Q: The target is a carboxypeptidase regulatory-like domain-containing protein from a Planctomycetales bacterium, possibly just one domain: MKSLHLMLPLSFCALLALGCGPSGPKTYTASGAVTFDGQPVESGEIIFRAADGAAASWEGKIEGGKYSLQATAGAKRVEITARRQTASPAAADSGEPAIQFESYIPEQYNEKSTLTAEVSADGDNVFDFNLTP

The starting binder is an antibody Fv: VH: QVQLQESGPGLVKPSETLSLTCTVSGGSIINFEWSWIRQPPGKGLEWIGYIFSSGRANYNPSLKSRVTISVDTSKKQFSLKLSSVTAADTAVYYCARVMWSGSSQSLDIWGQGTMVTVSS VL: QSALTQPASVSGSPGQSITISCTGTSSDVDEDDDVSWYQQHPGKAPKFMIYDDSKRASGVSNRFSGSKSGNTASLTISGLQAEDEADYYCSSTVGYGRLAFGGGTKLTVL

The predicted pose of the binder on its target:
Amino acid sequence: MKSLHLMLPLSFCALLALGCGPSGPKTYTASGAVTFDGQPVESGEIIFRAADGAAASWEGKIEGGKYSLQATAGAKRVEITARRQTASPAAADSGEPAIQFESYIPEQYNEKSTLTAEVSADGDNVFDFNLTP
Amino acid sequence: QVQLQESGPGLVKPSETLSLTCTVSGGSIINFEWSWIRQPPGKGLEWIGYIFSSGRANYNPSLKSRVTISVDTSKKQFSLKLSSVTAADTAVYYCARVMWSGSSQSLDIWGQGTMVTVSS
Amino acid sequence: QSALTQPASVSGSPGQSITISCTGTSSDVDEDDDVSWYQQHPGKAPKFMIYDDSKRASGVSNRFSGSKSGNTASLTISGLQAEDEADYYCSSTVGYGRLAFGGGTKLTVL
């Protein structure tokens, strides 16, 4: 007499899972971890670009070494950037300390990236990127 | 089906700021890089820079100190501001969409262009 | 100045083939960077023609073909027609995501 209540929640979840909106192609969540020289990238940006000559790109923030973004299925070229506070605010001192930032991810992971991800309609789409100097 | 249209003043006084807007229609502004290019009369094309819909921008180093590109996703527009203009900034200004293939950048859709004259 | 060098002009007669060159002349132009080509008629916006050295954009006639050898890219127009008379620009990515154009080539159809 109590098995009927379990079936109703599953039906509602299935309806929500069919959420391909009328305003665009279906997208899927891609997520993962990003490290540089063995350390989490605490703050940065990750871009998935269509690899087949299409113009579209999808962007996520890297926070605490993790990212999540929505992208269409297919092969993607991946670009990763991050900035960090530079050393030597005392050497630049002329009254008010200047906080400066530098990009520290090598160009082989952004402007000249060969990183890839294959976004699948049927997978969990977890892609980790362990970057080296 | 995506179309781009430049708009803004055709005449700008020296030392002032050139300000142009590109309106995107027939497609999404989200998830694309959008570019500005200029062409002085009788001269070649010069890339100014691009912006991604998040606000991340990349500029031609020769113009970087004077140029700002911005995006307003709710209006489906992106903009160019070029400060401290001189007669050398007289050009037709184009907006365009960036297309990537691998690491290579192309411009696959262009606006019709708008002439901006810098004159006293 | 220009990272990419093109001849200032080329000419041909209807029905002939012509080739326009685009040569990397700066250390910022990598031989591995792919070249794109644009056609511009007077008073008109540039039209996207070729990308990845040799791939035609959608709707571009197969009379237009691209190739690259070393640091020199080439645009070949076969079966030359009066409407091909235009300016042609090459472009390439030049380090750090920057885009450079060649100086342009005026094609005259005699």

Where do they meet?

A: Every structure and binding outcome here is predicted by a model, not measured. Numbering runs sequentially along each chain, and antibody residues carry VH or VL. The VH loops cover the target's Gly53 to Ala56 loop and the strand residues Ile47, Arg49, Ser57 and Glu59, while VL reaches target Lys112.

Q: The first step is VH N31I + VH S54G + VL Y96L. VH Asn31 hydrogen-bonds backbone to backbone with target Ser57, VH Ser54 hydrogen-bonds to Glu59, and VL Tyr96 grazes Glu111. Should this be considered a gain-of-binding variant?

A: No, it is predicted to lose binding, so the start remains the working design. No reliable pose emerges. Losing the serine hydroxyl may matter, but the replacements cannot be judged separately.

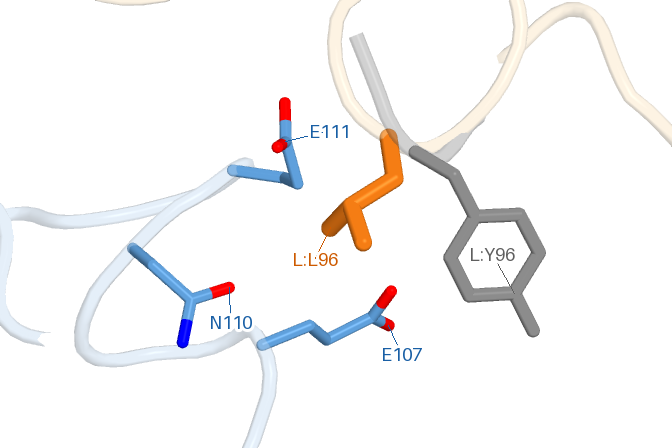
VL Y96L is laid onto the earlier pose, with the old side chain gray, the new one orange, and target Glu107, Asn110 and Glu111 blue. The close-ups each come from a single predicted structure, whose polar contacts are dashed; the text goes by what most predictions agree on, which may be fewer bonds.

Q: VH Ser101, in CDR-H3, brushes target Gly53. True or false: with VH S101L, the antibody no longer binds as well as the working design.

A: True, it is predicted to bind less well, and serine stays. The pose is uncertain; leucine may be too bulky or greasy beside this loop.

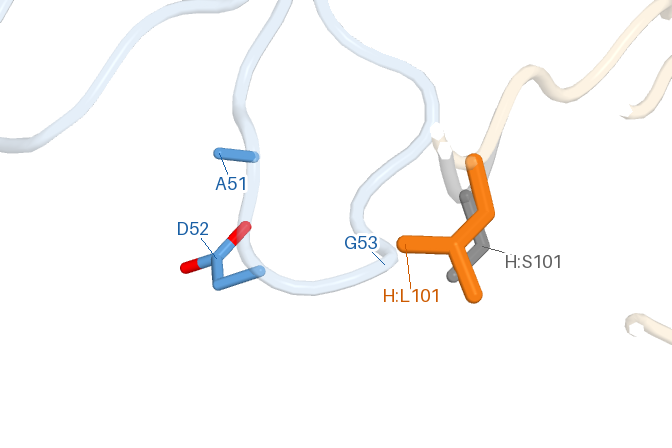
VH S101L is shown with target Ala51, Asp52 and Gly53.

Q: VH Arg56 in CDR-H2 touches target Ile47 and pairs with Glu59, but lies near the similarly charged Arg49. VH Val98 grazes Ala55, and VL Gly97 grazes Glu111. What's the likely effect of VH R56K + VH V98P + VL G97R?

A: Likely a gain in predicted binding, and all three enter the working design. VH Lys56 forms a salt bridge with target Glu45, while VH Pro98 still only grazes Ala55. In CDR-L3, VL Arg97 pairs with target Glu79 despite nearby Arg49, and VL Tyr96 now hydrogen-bonds to Glu79 and rests against Thr81 and Asn110. Better charge pairing plausibly helps, though no replacement can take individual credit.

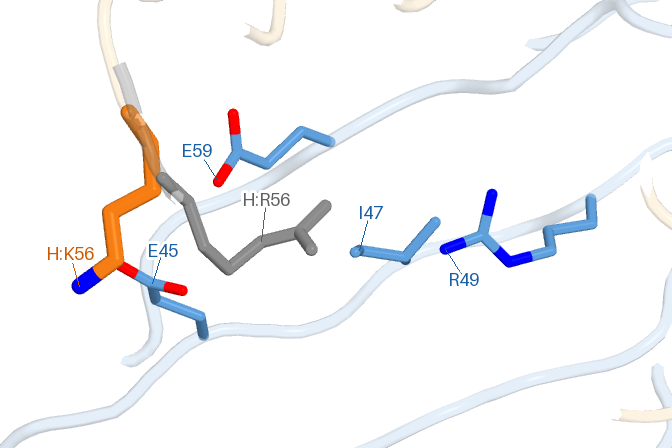
VH R56K is shown with target Glu45, Ile47, Arg49 and Glu59.

Q: VH Phe52 lies against target Ile47, Ser57 and Glu59, VH Ser101 now touches Asp52, and VL Asp30 pairs with Lys112. Should VH F52W + VH S101D + VL D30F be considered a gain-of-binding variant?

A: No, predicted binding falls sharply, and it is dropped. Without a trustworthy pose, the candidate causes are an oversized ring, an acid beside target Asp52 and a lost salt bridge.

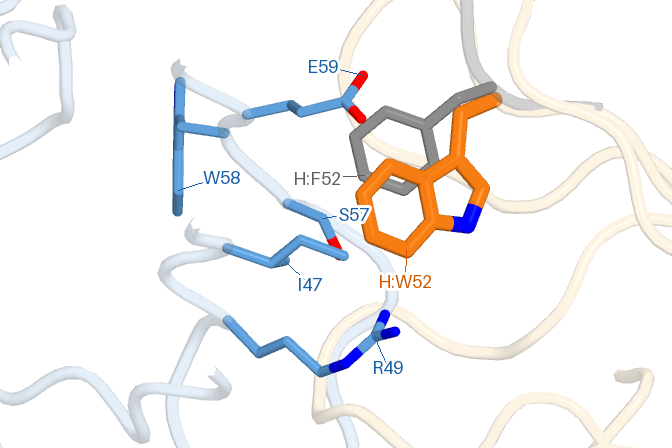
VH F52W is laid onto the earlier pose beside target Ile47, Ser57 and Glu59.

Q: VH Phe32 in CDR-H1 covers target Ala55 and Ala56. True or false: VH F32R weakens binding.

A: True, modelled binding is far weaker, so phenylalanine stays. The model cannot place this variant confidently. Alanines offer a small nonpolar surface, which probably suits a ring better than a charged side chain.

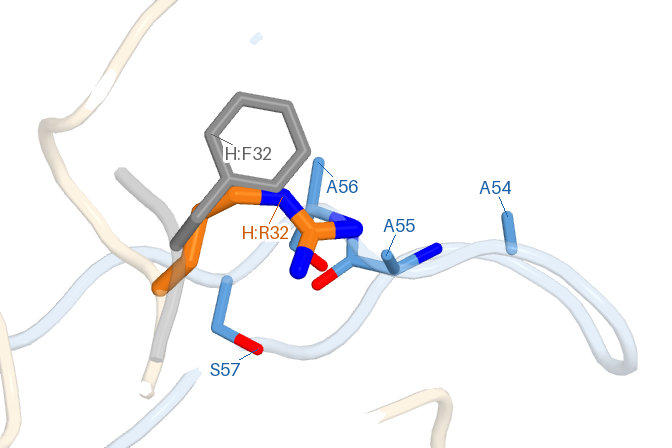
VH F32R is laid onto the earlier pose beside target Ala55 and Ala56.

Q: What's the likely effect of VH F52S + VH G102E + VL R97K? VH Phe52 sits on target Ile47, Ser57 and Glu59, the VH Gly102 backbone hydrogen-bonds to Arg77, and VL Arg97 pairs with Glu79.

A: Likely a large loss, by the prediction, and none is kept. No dependable pose results. Lysine preserves the charge, but its shorter reach, the missing ring or the loss of a flexible glycine could each hurt.

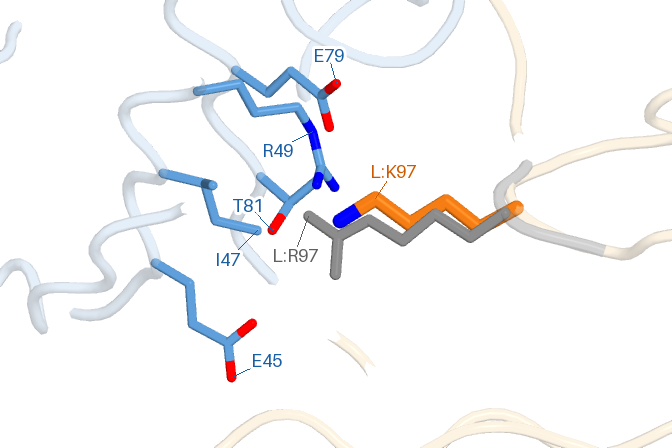
VL R97K is laid onto the earlier pose beside target Ile47, Arg49 and Glu79.

Q: VH Asn31 bonds to the target's Ser57 backbone and touches Trp58, VH Phe52 covers the same patch as before, and framework VL Tyr51 touches Gly53. Does VH N31S + VH F52A + VL Y51F count as a gain?

A: No, it is expected to lose much of its binding and is set aside. Its placement is unresolved. Alanine may leave a gap over target Ile47, though the other replacements could contribute.

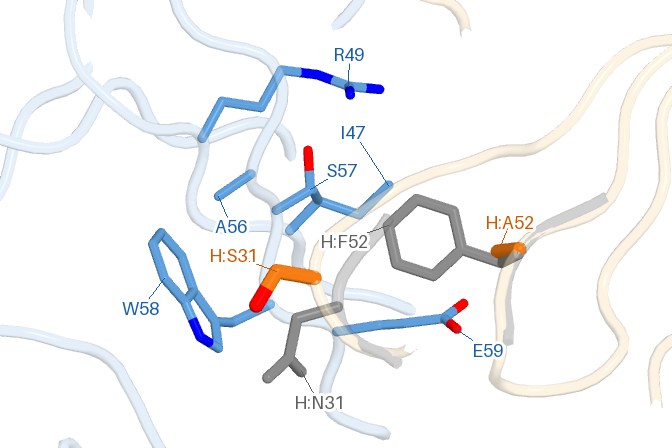
VH N31S + VH F52A is laid onto the earlier pose beside target Ile47, Ser57, Trp58 and Glu59.

Q: VH N31L + VH F52I + VH S103G changes those same VH positions, plus a serine that hydrogen-bonds to the target's Glu111 backbone. True or false: it no longer binds as well.

A: True, computed binding is far worse, and the working design stands. Again there is no clear pose. Branched isoleucine may substitute poorly for a flat ring, and glycine has no hydroxyl, but neither effect is isolated.

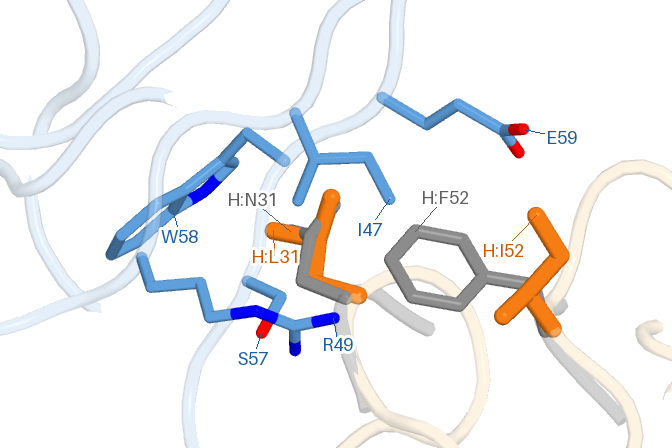
VH N31L + VH F52I is laid onto the earlier pose beside target Ile47, Ser57, Trp58 and Glu59.

Q: VH Phe32 covers target Ala55 and Ala56, and VH Asp108 skims Ala55. VL Tyr96 hydrogen-bonds to Glu79 and touches Thr81, Asn110 and Glu111. What's the likely effect of VH F32L + VH D108S + VL Y96K?

A: A steep predicted loss, so nothing carries forward. The new contacts cannot be read reliably, but removing two contacting rings at once is a plausible cause.

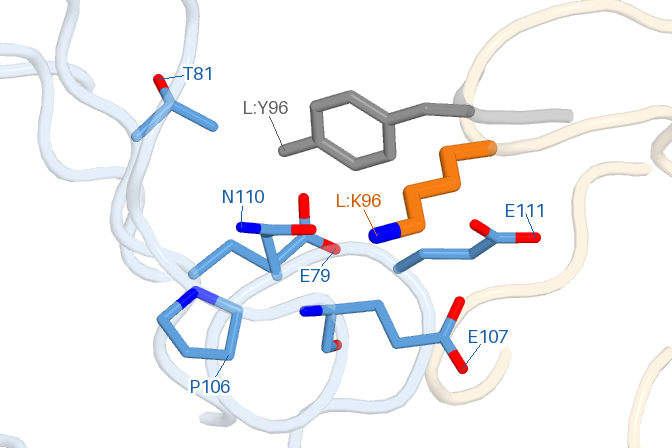
VL Y96K is laid onto the earlier pose beside target Glu79, Thr81, Asn110 and Glu111.

Q: Should VL Y96M, replacing only that tyrosine, be considered a gain-of-binding variant?

A: No, it loses heavily in the prediction, and tyrosine stays. Although no firm pose emerges, this single replacement suggests that a flexible, nonpolar chain cannot stand in for the ring and its hydroxyl.

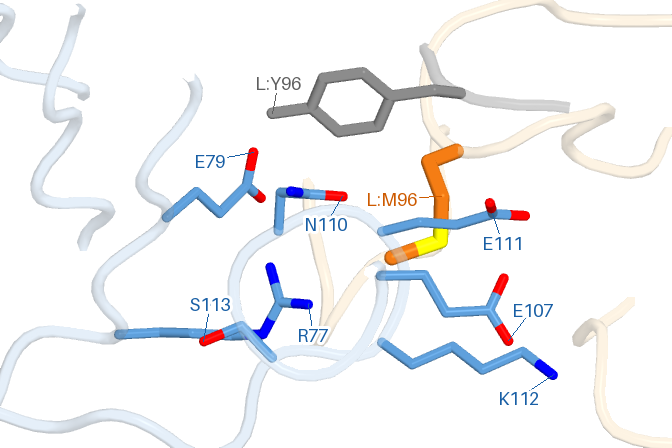
VL Y96M is laid onto the earlier pose beside target Glu79, Asn110 and Glu111.

Q: VL Asp30 in CDR-L1 forms a salt bridge with target Lys112. True or false: with VL D30G, the antibody binds less well.

A: True, predicted binding drops, and aspartate is retained. Glycine makes no lasting target contact, and VL Tyr96 loses its hydrogen bond to target Glu79. The salt bridge may help hold the VL loops in position.

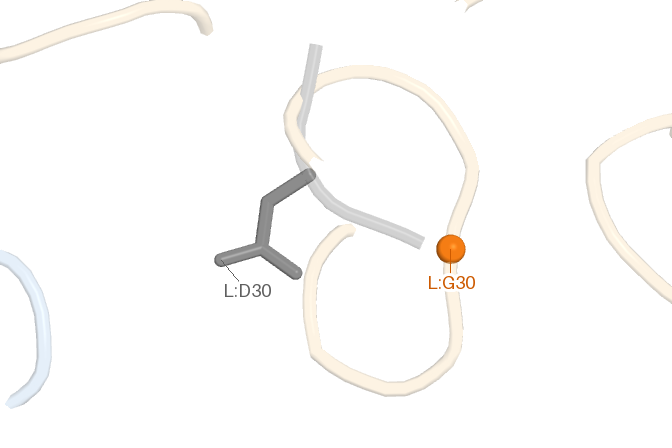
VL D30G is shown with the old binder laid onto the new pose and no target residue near enough to draw.

Q: VH Ser103 hydrogen-bonds to the target's Glu111 backbone. What's the likely effect of VH S103N?

A: Likely a gain, the model says, and it joins the working design. Asparagine hydrogen-bonds to target Arg49 and the Ser113 backbone while nestling against Glu111 and Lys112. Its longer side chain, ending in an amide that both donates and accepts hydrogen bonds, seems able to bridge strand and loop.

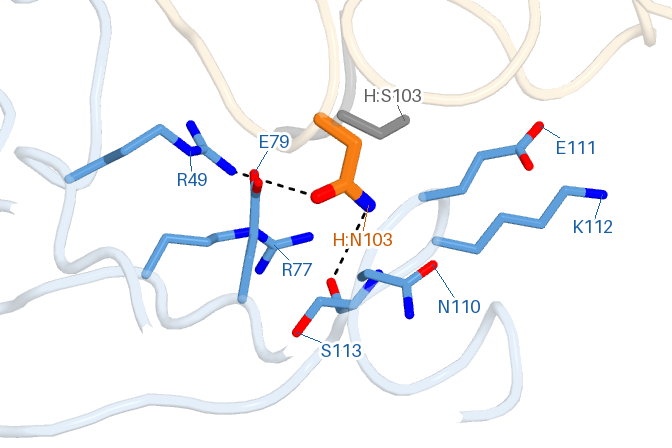
VH S103N is shown with target Arg49, Glu111, Lys112 and Ser113.

Q: VL Arg97 touches target Ile47 and pairs with Glu79, close to positive Arg49. Should VL R97S be considered a gain-of-binding variant?

A: No, the predicted loss is large, so arginine stays. No convincing pose is found. Arginine's salt bridge and packing apparently outweigh any repulsion from target Arg49.

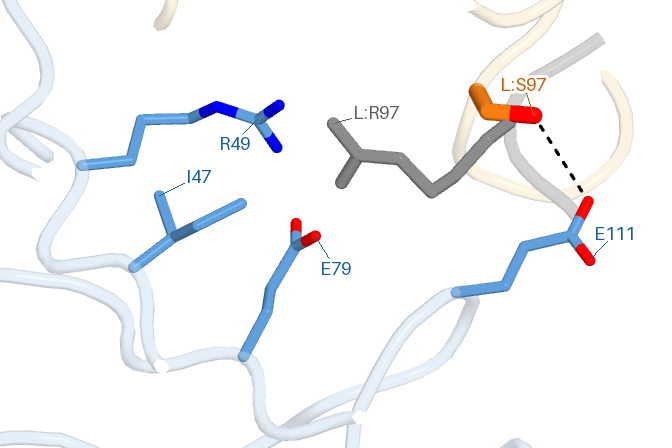
VL R97S is shown with target Ile47, Arg49, Glu79 and Glu111.

Q: On the other chain, VH Arg97 rests against target Ala55. True or false: with VH R97Q, the antibody no longer binds as well.

A: False; it is predicted to bind better, and the replacement is kept. Glutamine has no stable target contact. Elsewhere, VH Asn31 gains a hydrogen bond to target Trp58, the VH Gly102 backbone gains one to Asp52, and VL Asp32 pairs with Lys112, while VH Lys56 loses packing against Glu45. The benefit seems indirect, perhaps from the loops settling differently.

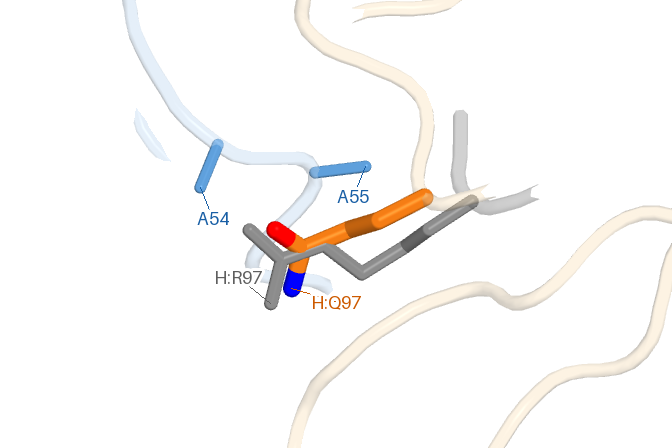
VH R97Q is shown with target Ala54 and Ala55.

Q: VL Tyr96 hydrogen-bonds to target Glu79 and lies against it, Thr81, Asn110 and Glu111. What's the likely effect of VL Y96V?

A: Likely a large loss in modelled binding, so tyrosine remains. Valine touches target Glu79 and Glu111 and makes a backbone hydrogen bond with the latter, but lacks the Glu79 bond and the Thr81 and Asn110 contacts. VH Glu33 gains a salt bridge with target Arg49, while some other VH contacts disappear. Valine probably lacks the reach and polar tip this spot favors.

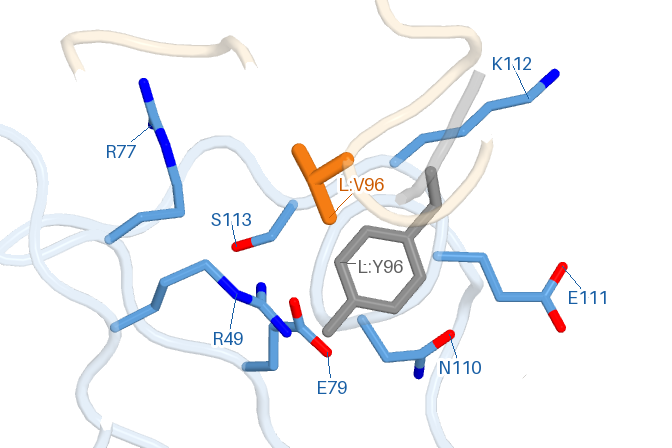
VL Y96V is shown with target Glu79, Asn110 and Glu111, the old binder laid onto the new pose.

Q: Which design comes out best?

A: The one carrying VH R56K + VH R97Q + VH V98P + VH S103N + VL G97R. It is predicted to bind far better than the start, with a confidently modelled interface: VH: QVQLQESGPGLVKPSETLSLTCTVSGGSIINFEWSWIRQPPGKGLEWIGYIFSSGKANYNPSLKSRVTISVDTSKKQFSLKLSSVTAADTAVYYCAQPMWSGNSQSLDIWGQGTMVTVSS VL: QSALTQPASVSGSPGQSITISCTGTSSDVDEDDDVSWYQQHPGKAPKFMIYDDSKRASGVSNRFSGSKSGNTASLTISGLQAEDEADYYCSSTVGYRRLAFGGGTKLTVL

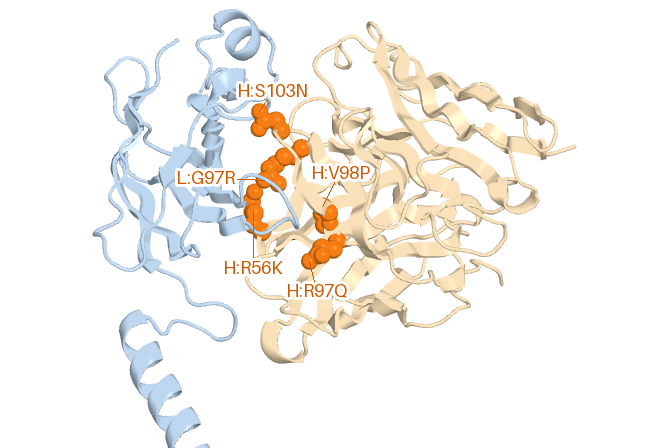
The final complex has the target pale blue, the binder pale orange and side chains that differ from the start as orange spheres.

Q: What does this target want from a binder?

A: The predictions favor aromatic rings: VH Phe32 over target Ala55 and Ala56, and VL Tyr96 bonding to Glu79. VH Phe52 over Ile47 probably belongs with them, though it is never replaced alone. They also favor complementary charges, with VL Arg97 facing target Glu79, VL Asp30 facing Lys112 and, less certainly, VH Lys56 facing Glu45. In CDR-H3 they prefer neutral amides: VH Asn103 linking target Arg49 to Ser113, and glutamine over arginine at VH position 97. They argue against removing those rings, breaking the VL salt bridges or putting leucine at VH position 101.